# A nanobody against the UPF0235 protein CVU57_23685

The target is UPF0235 protein CVU57_23685, from unclassified Deltaproteobacteria: MAGKDGDTYRIKITAPPVEGKANHALIDYLSGILEVPKGNVQIVSGESSRMKTLRIAGRSLKEIHERLDAAML

The starting binder is a nanobody: QVQLVESGGGLVQAGGSLRLSCAASGRTISAYVVGWFRQAPGKERDIVAAIKRNDGRTYYADSVKGRFTISRDNAKNTVYLQMNSLKPEDTAVYYCNAIRYDRRRFELDNSWGQGTQVTVSS

Computed backbone of the complex, before any changes:
């Protein structure tokens, strides 16, 4: 379940364990989709595991849903 | 989880062409946004092109617009990158990425392939 704490939300991501450059590329991609600065998308746990948690700031939960849905249409 | 296997890389002279394939298994590729990324030695992994799941809308990095074309063949569960007018600066390992947003679970399902080397000689 996504947490809400002011303007920040947590989303889980499943992925094979990958090195940091693959994680950076993913963060860059997601920040572009969400139209937020790269620093507003951070891996906050599980960086080297199959289940990671991302912290997303700078957008409302509704906007995050809409932008992710639109990107995946 | 979707598994991705890239192929089609190799050595090519500047001005030449290659077609990369990203074959998916385990899940239907059309359920994902699929992207090609590339990583040169000592550089970050950068997006090259992407194709959306529903309408097939595409995105291209400025450095490859007009030269590269991403496409999807749902019957073969495969995404392609046609690379024309290749330049030495296109030399990199090319990775396929598939990502899907599960709204009900508020989760992202993300997978990378193992990569395929493209080397463009001058």
């Amino acid at each position: 379940m996504a947490g809400k704490d002011g303007d920040t939300y947590r989303i889980k991501i499943t992925a094979p364990p990958v090195e940091g450059k693959a994680n950076h590329a993913l963060i860059d991609y997601l920040s572009g989709i969400l139209e937020v600065p790269k620093g507003n998308v951070q891996i906050v746990s599980g960086e080297s595991s199959r289940m990671k948690t991302l912290r997303i700031a700078g957008r409302s939960l509704k906007e995050i849903h809409e932008r992710l849905d639109a990107a995946m249409l | 989880q979707v598994q991705l296997v890239e192929s089609g890389g190799g050595l090519v002279q500047a001005g030449g062409s290659l077609r990369l394939s990203c074959a998916a298994s385990g899940r239907t590729i059309s359920a994902y946004v699929v992207g090609w990324f590339r990583q040169a030695p000592g550089k970050e992994r950068d997006i090259v092109a992407a194709i959306k799941r529903n309408d097939g809308r595409t995105y291209y990095a400025d450095s490859v617009k007009g030269r590269f074309t991403i496409s999807r063949d749902n019957a073969k569960n495969t995404v392609y990158l046609q690379m024309n007018s290749l330049k030495p600066e296109d030399t990199a390992v090319y990775y396929c990425n598939a990502i899907r947003y599960d709204r009900r679970r508020f989760e992202l399902d993300n997978s990378w392939g193992q990569g395929t080397q493209v080397t463009v000689s001058s």

Numbering is sequential along each chain, not by an antibody scheme. The site includes a target strand around Ile11 to Thr14, a helix bearing Ala25 and Tyr29, and another running from Leu61 to Met72, just before the terminal Leu73. All structures and binding changes here are computed predictions, not observations.

## Along the target's helices

Is mutating binder Tyr101 to Glu expected to keep, gain or lose binding? It is likely to lose a great deal. The tyrosine lies against target Ile11, His65, Leu68, Asp69 and Met72 and hydrogen-bonds to His65. The variant has no reliable pose, but glutamate would plausibly strip away that aromatic cover and bring negative charge near Asp69. Tyr101 stays.

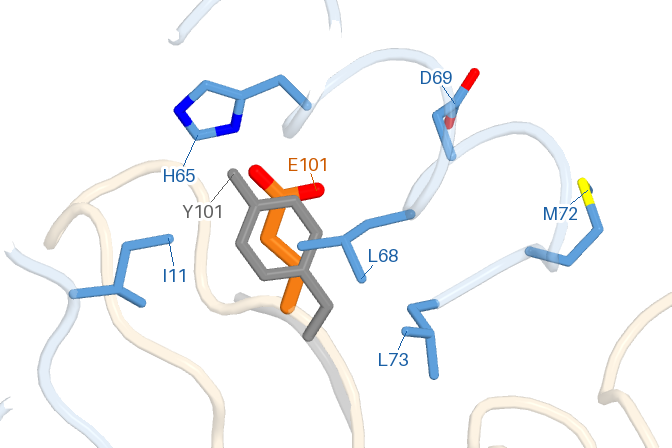
Tyr101 to Glu near target Ile11, His65, Leu68, Asp69 and Met72, with the old side chain gray, the new one orange and target residues blue. Each close-up shows one of several predicted models, with close polar atoms joined by dashes; the text follows the consensus of the predictions, so the two can differ.

Does Val33 to Leu, in the binder's CDR1, improve predicted binding, or is it a liability? It improves it. Valine touches target Met72, while the longer leucine also reaches Tyr29, probably filling nonpolar space between the helices. Binder Arg53 gains a backbone hydrogen bond with Met72, though Tyr101 and Phe106 give up some packing. This becomes the best design so far.

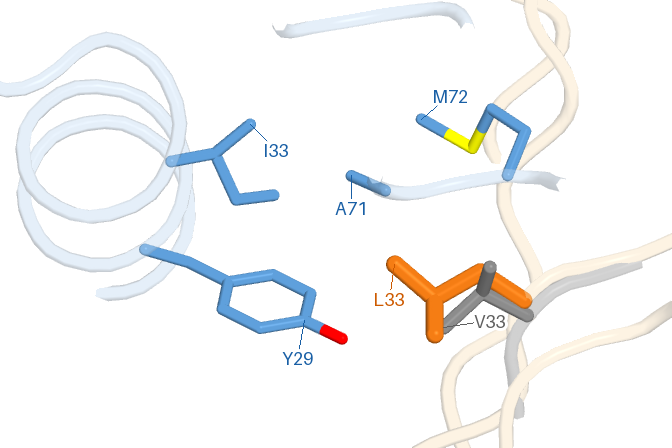
Val33 to Leu beside target Tyr29 and Met72.

Would Asn97 to Val with Phe106 to Leu, both in CDR3, impair recognition? Yes, it is predicted to suffer severely. Beforehand, Asn97 only grazes target Tyr29 and Phe106 rests on target His65. Afterwards there is no dependable pose to inspect, and the blame cannot be divided. Neither mutation is kept.

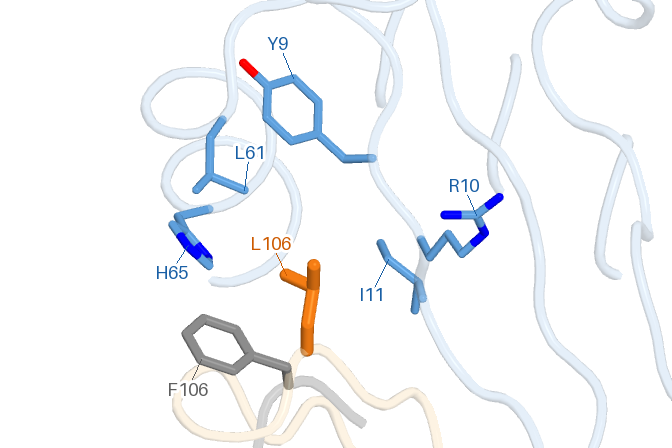
Phe106 to Leu near target Tyr9, Ile11, Leu61 and His65.

What should binding do after binder Ala50 to Phe with Phe106 to Asp? It is likely to weaken. Phe50, in CDR2, packs against target Tyr29, which alanine hardly reached. Asp106 leaves target His65 to touch Ile11 and hydrogen-bond to Tyr9, and binder Tyr101 loses its packing on His65. A charge in this largely nonpolar patch may be costly, but either mutation could be responsible. Both are dropped.

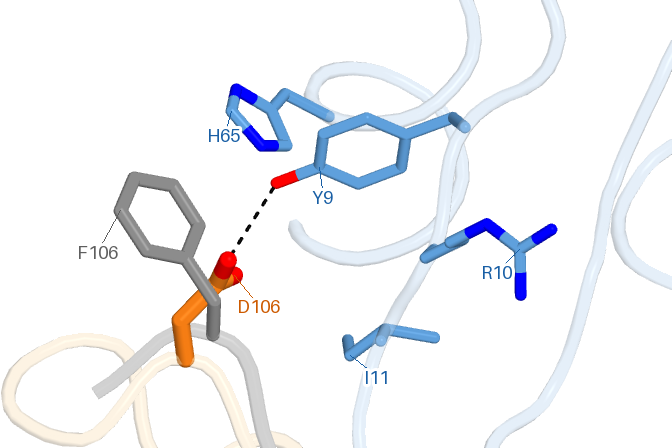
Phe106 to Asp near target Tyr9, Ile11 and His65.

## Around the target's C-terminus

Is Asn54 to Phe, in CDR2, a help or a liability? Neither, as predicted binding is about the same. Asparagine touches target Leu73, whereas the ring finds no lasting partner, suggesting that this contact matters little. The best design so far keeps Asn54.

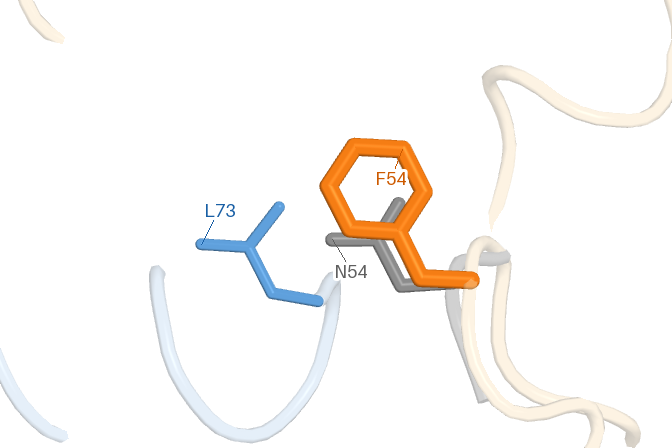
Asn54 to Phe near target Leu73.

Is it true that binder Lys52 to Gly would impair recognition? No, the prediction improves greatly. Lysine hydrogen-bonds to the backbone of target Ala70 and packs against Ala71 and Leu73; glycine merely brushes Met72 and Leu73. However, binder Arg57 gains a backbone hydrogen bond with Leu73, and binder Ile99 gains contact with target Tyr29. Removing the side chain may let the loop settle around the target's tail. Gly52 is carried forward.

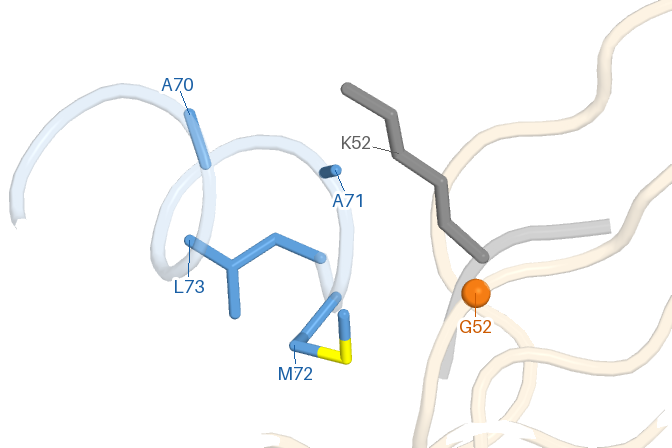
Lys52 to Gly beside target Ala70, Ala71, Met72 and Leu73.

Should binder Leu33 to Met keep, gain or lose binding? A large loss is likely. Both side chains touch target Tyr29, Ala71 and Met72, so their own contacts do not explain it. The new contacts that Arg57 and Ile99 just made disappear, hinting that leucine's branched shape helps seat the neighbouring loops. Leu33 stays.

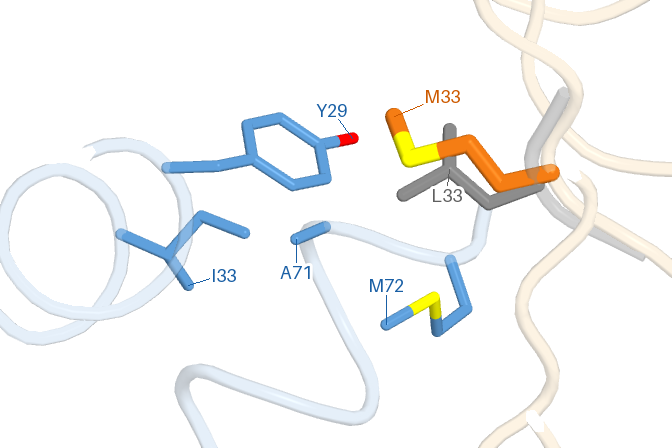
Leu33 to Met among target Tyr29, Ala71 and Met72.

## The strand and the face around target Tyr29

Do Ile99 to Leu and Asn110 to Thr, together in CDR3, help or hinder? They improve predicted binding. Leu99 keeps target Tyr29 and adds Met72. Thr110 retains packing on target Ile13 and Leu26 and backbone hydrogen bonding with Thr14, and adds Ala15. Better nonpolar fit could explain the gain, though neither mutation can be credited alone. Both join the best design so far.

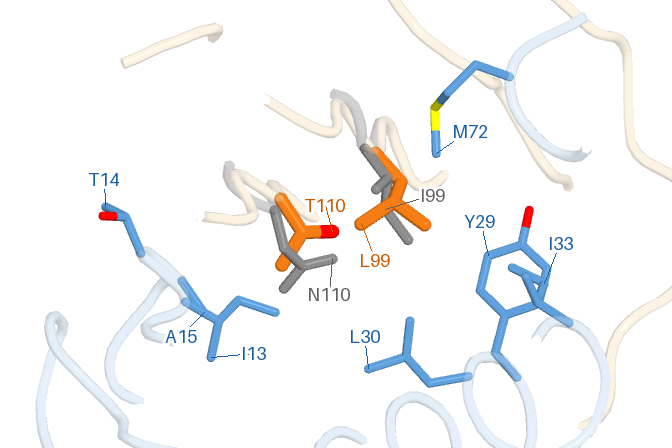
Asn110 to Thr and Ile99 to Leu, with target Ile13, Thr14, Ala15, Tyr29 and Met72.

Would binder Leu99 to Phe impair recognition? Yes, heavily, by the prediction. The ring keeps target Tyr29 and Met72 and adds Leu30, but in the binder's framework Phe37 leaves target Ala25 and Glu44 loses its salt bridge with target Lys21. The extra bulk may lever the framework away. Leu99 is retained.

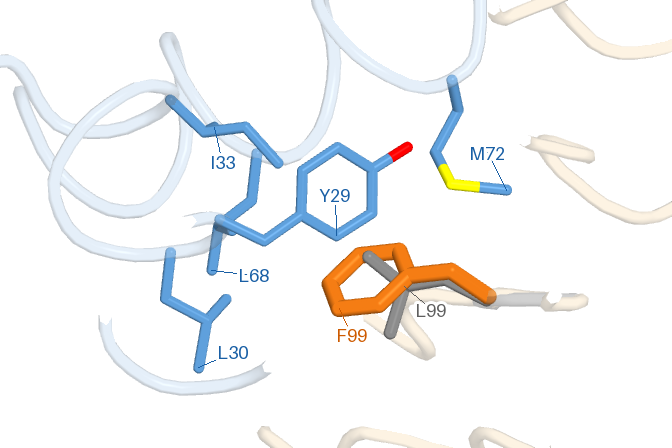
Leu99 to Phe near target Tyr29, Leu30 and Met72.

How is binding expected to respond to Leu108 to Thr, in CDR3? It is likely to fall sharply. Leucine nestles among target Ile11, Ile13 and Leu30 while its backbone hydrogen-bonds with Lys12 and Thr14. With threonine the pose shifts, the residue lands against target Tyr29, and framework contacts with target Lys21 and Ala22 break. The smaller, more polar side chain probably cannot anchor the loop along the strand. Leu108 stays.

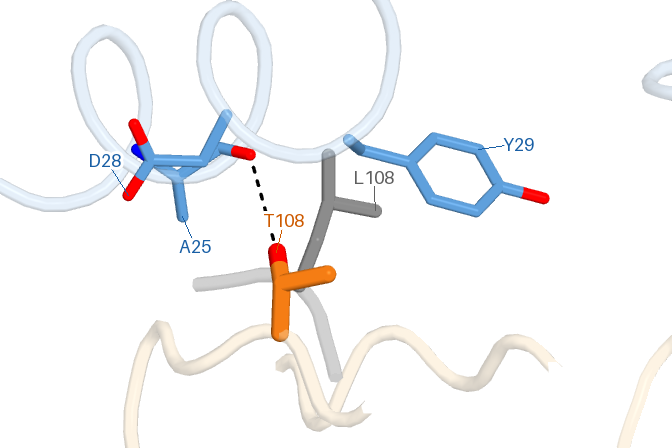
Leu108 to Thr near target Ala25, Asp28 and Tyr29, with the old binder laid onto the new pose.

Is binder Leu33 to Ser with Thr110 to Leu an improvement or a liability? It is a serious predicted liability. Serine loses target Met72 and scarcely reaches Tyr29 and Ala71. Leu110 keeps target Ile13, Ala15 and the backbone bond with Thr14, but loses Leu26. Both positions shed nonpolar packing, so either could account for the result. The pair is discarded.

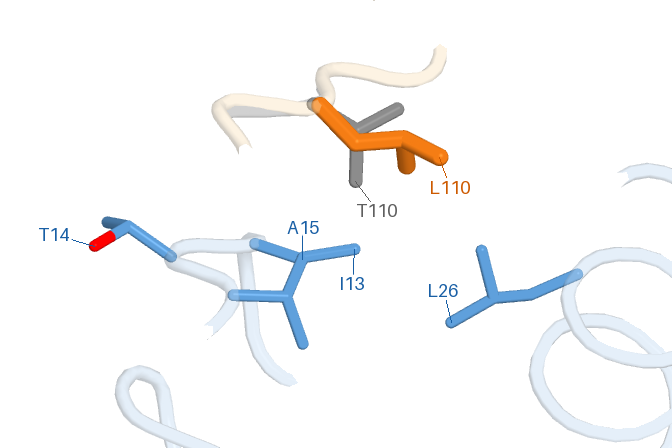
Thr110 to Leu near target Ile13, Thr14, Ala15 and Leu26.

Is it true that binder Leu33 to Arg would impair recognition? Yes, it is predicted to. Arginine hydrogen-bonds to target Tyr29 and touches Met72 and Leu73, but leaves Ala71. Binder Glu44 switches its salt bridge from target Lys21 to Lys38, and Phe37 and Gln39 lose their packing. A long, charged side chain seems a poor fit for this nonpolar spot. Leucine remains.

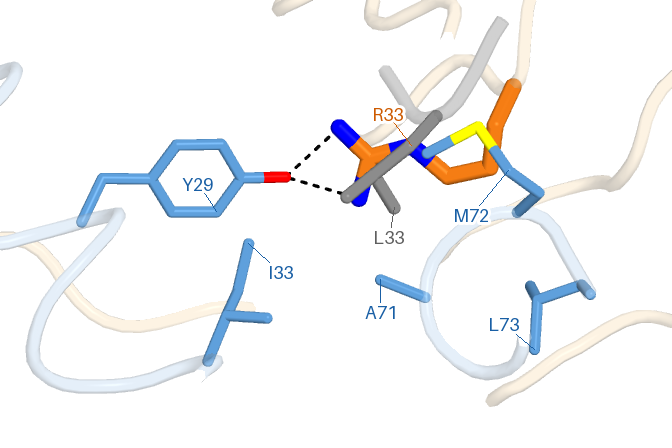
Leu33 to Arg near target Tyr29, Ala71, Met72 and Leu73.

Will binder Leu33 to Phe with Leu108 to Phe keep, gain or lose binding? A large loss is expected. Phe108 keeps all of leucine's contacts and adds target Leu54 and Leu68. Phe33 keeps target Tyr29 but trades Ala71 and Met72 for Leu73, while binder Leu99 also leaves Met72. Crowding is plausible, although it cannot be pinned on either ring. Both leucines stay.

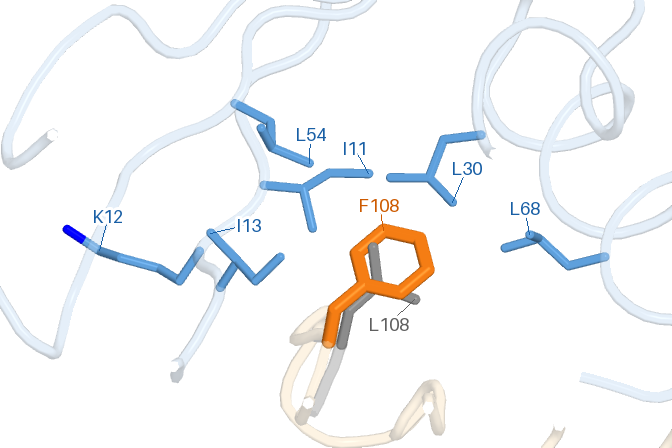
Leu108 to Phe among target Ile11, Ile13, Leu30, Leu54 and Leu68.

Does binder Asn97 to Tyr help or harm? It does major harm to predicted binding. Where asparagine just skims target Tyr29, tyrosine presses on Leu26 and Tyr29. Binder Glu44, however, loses its salt bridge with target Lys21 and ends up near the like-charged Asp28. The new packing seems to come at the cost of the framework's placement. Asn97 is kept.

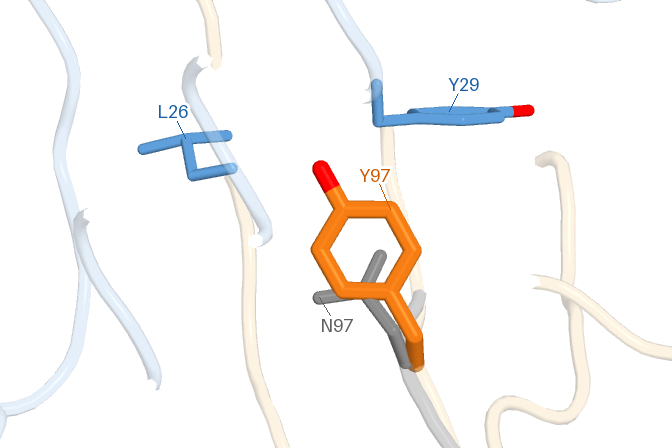
Asn97 to Tyr against target Leu26 and Tyr29.

## The flanks of CDR3 and CDR2

Would Asp109 to Glu, in CDR3, impair recognition? No, it is predicted to hold steady. Either acid makes only glancing contact with target Thr14, so the added length probably has little to act on. The best design so far is unchanged.

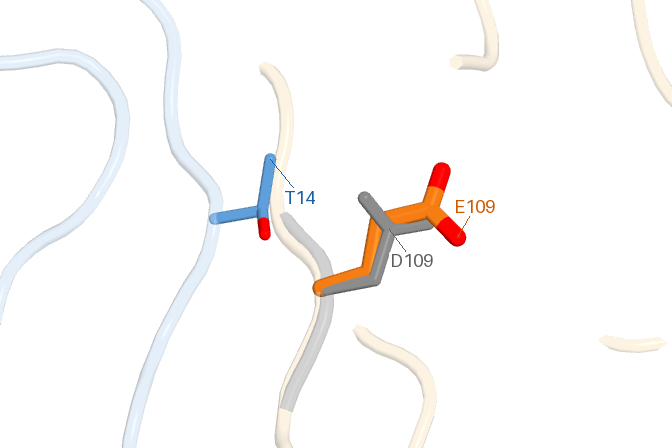
Asp109 to Glu near target Thr14.

What is expected of binder Gly52 to Tyr with Ser111 to Thr? Binding is likely to drop. Tyr52 packs on target Ala71 and Thr111 on target Pro16, where both predecessors made little contact. Yet binder Leu33 loses Ala71, Arg53 loses its backbone bond with target Met72, and Arg57 leaves target Leu73. This fits the idea that position 52 is best left without a side chain, though Thr111 may contribute. Neither is adopted.

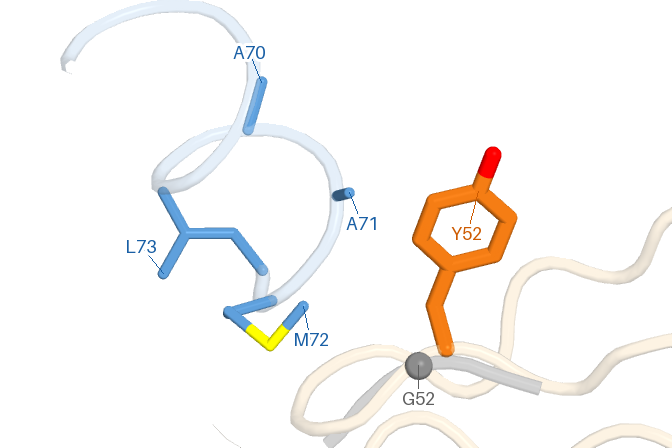
Gly52 to Tyr beside target Ala70, Ala71, Met72 and Leu73.

Is binder Phe106 to Arg a benefit or a liability? It is a predicted liability. By now the ring sits among target Tyr9, Ile11, Leu61, Ile64 and His65. Arginine keeps only Leu61 and adds a backbone hydrogen bond with target Lys12, which apparently does not repay the lost packing. Phe106 stays.

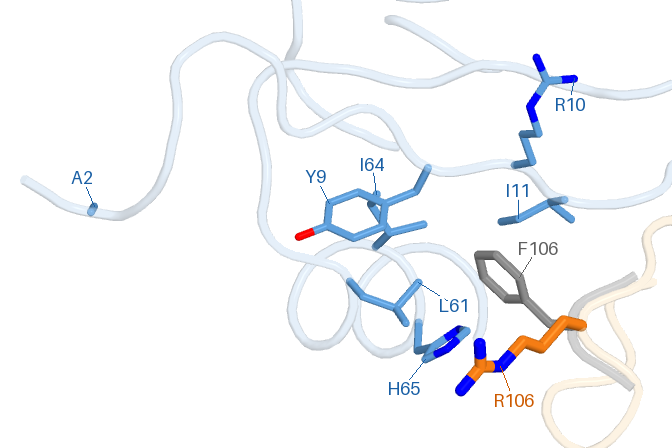
Phe106 to Arg near target Tyr9, Ile11, Leu61, Ile64 and His65.

Is it true that Gly56 to Ser, in CDR2, would impair recognition? No, the prediction is essentially unchanged. Neither residue makes a stable contact with the target, which probably explains the tolerance. Gly56 remains.

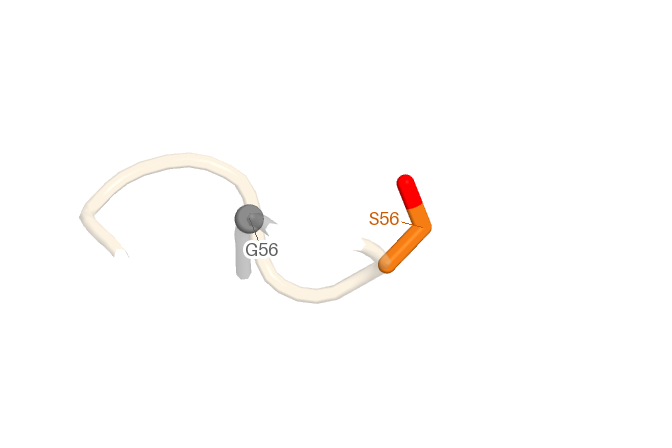
Gly56 to Ser, with the old binder laid onto the new pose and no target residue close enough to draw.

Should binder Phe106 to Tyr keep, gain or lose binding? It is likely to lose. Tyrosine holds on to target His65 and touches Met1, but gives up Tyr9, Ile11, Leu61 and Ile64. Binder Tyr101 also loses target Ile11. The added hydroxyl may be too polar or too bulky for the pocket. Phenylalanine is retained.

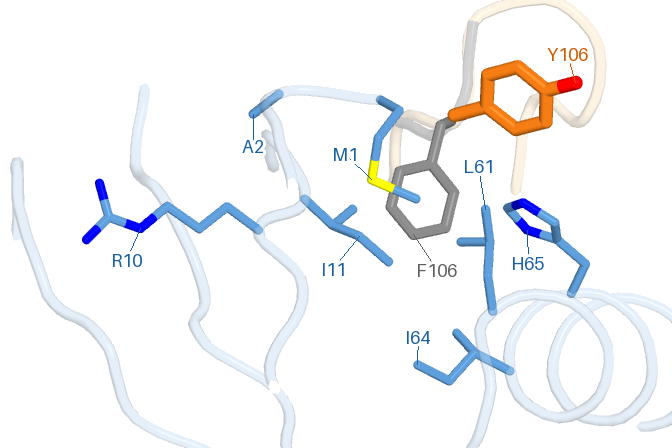
Phe106 to Tyr near target Met1, Ile11, Leu61, Ile64 and His65.

## What this target wants from a binder

The best design overall carries Val33 to Leu, Lys52 to Gly, Ile99 to Leu and Asn110 to Thr. It has a confidently modelled interface and is predicted to bind far better than the start.

Its sequence is: QVQLVESGGGLVQAGGSLRLSCAASGRTISAYLVGWFRQAPGKERDIVAAIGRNDGRTYYADSVKGRFTISRDNAKNTVYLQMNSLKPEDTAVYYCNALRYDRRRFELDTSWGQGTQVTVSS

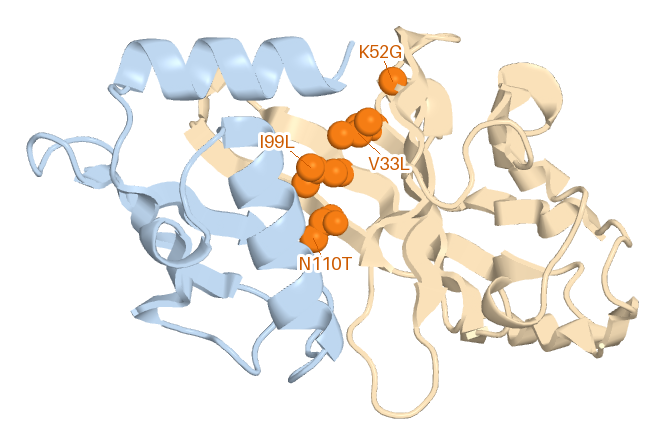
The final complex, with the target pale blue, the binder pale orange and side chains that differ from the start as orange spheres.

The predictions favor a CDR3 that pairs its backbone with target Lys12 and Thr14 while covering the nonpolar surface alongside. They favor binder Leu108 against target Ile11, Ile13 and Leu30, Phe106 in the pocket by target Leu61 and Ile64, and Tyr101 across target His65 to Met72. Around target Tyr29 and Met72, they favor leucine at binder position 33 and at 99, the latter gained jointly with Thr110 beside the strand. Glycine at binder position 52 appears to leave room for the target's tail.

The predictions disfavor charge at binder positions 33, 101 and 106, a small polar residue at 108, and aromatic bulk at 97 or 99. Even methionine at 33 and tyrosine at 106 fare worse, while the substitutions tried at 54, 56 and 109 matter little. Above all, they warn against extra local contacts that come with the loss of the framework's hold near target Lys21 and Ala25, or of CDR2's hold on Met72 and Leu73.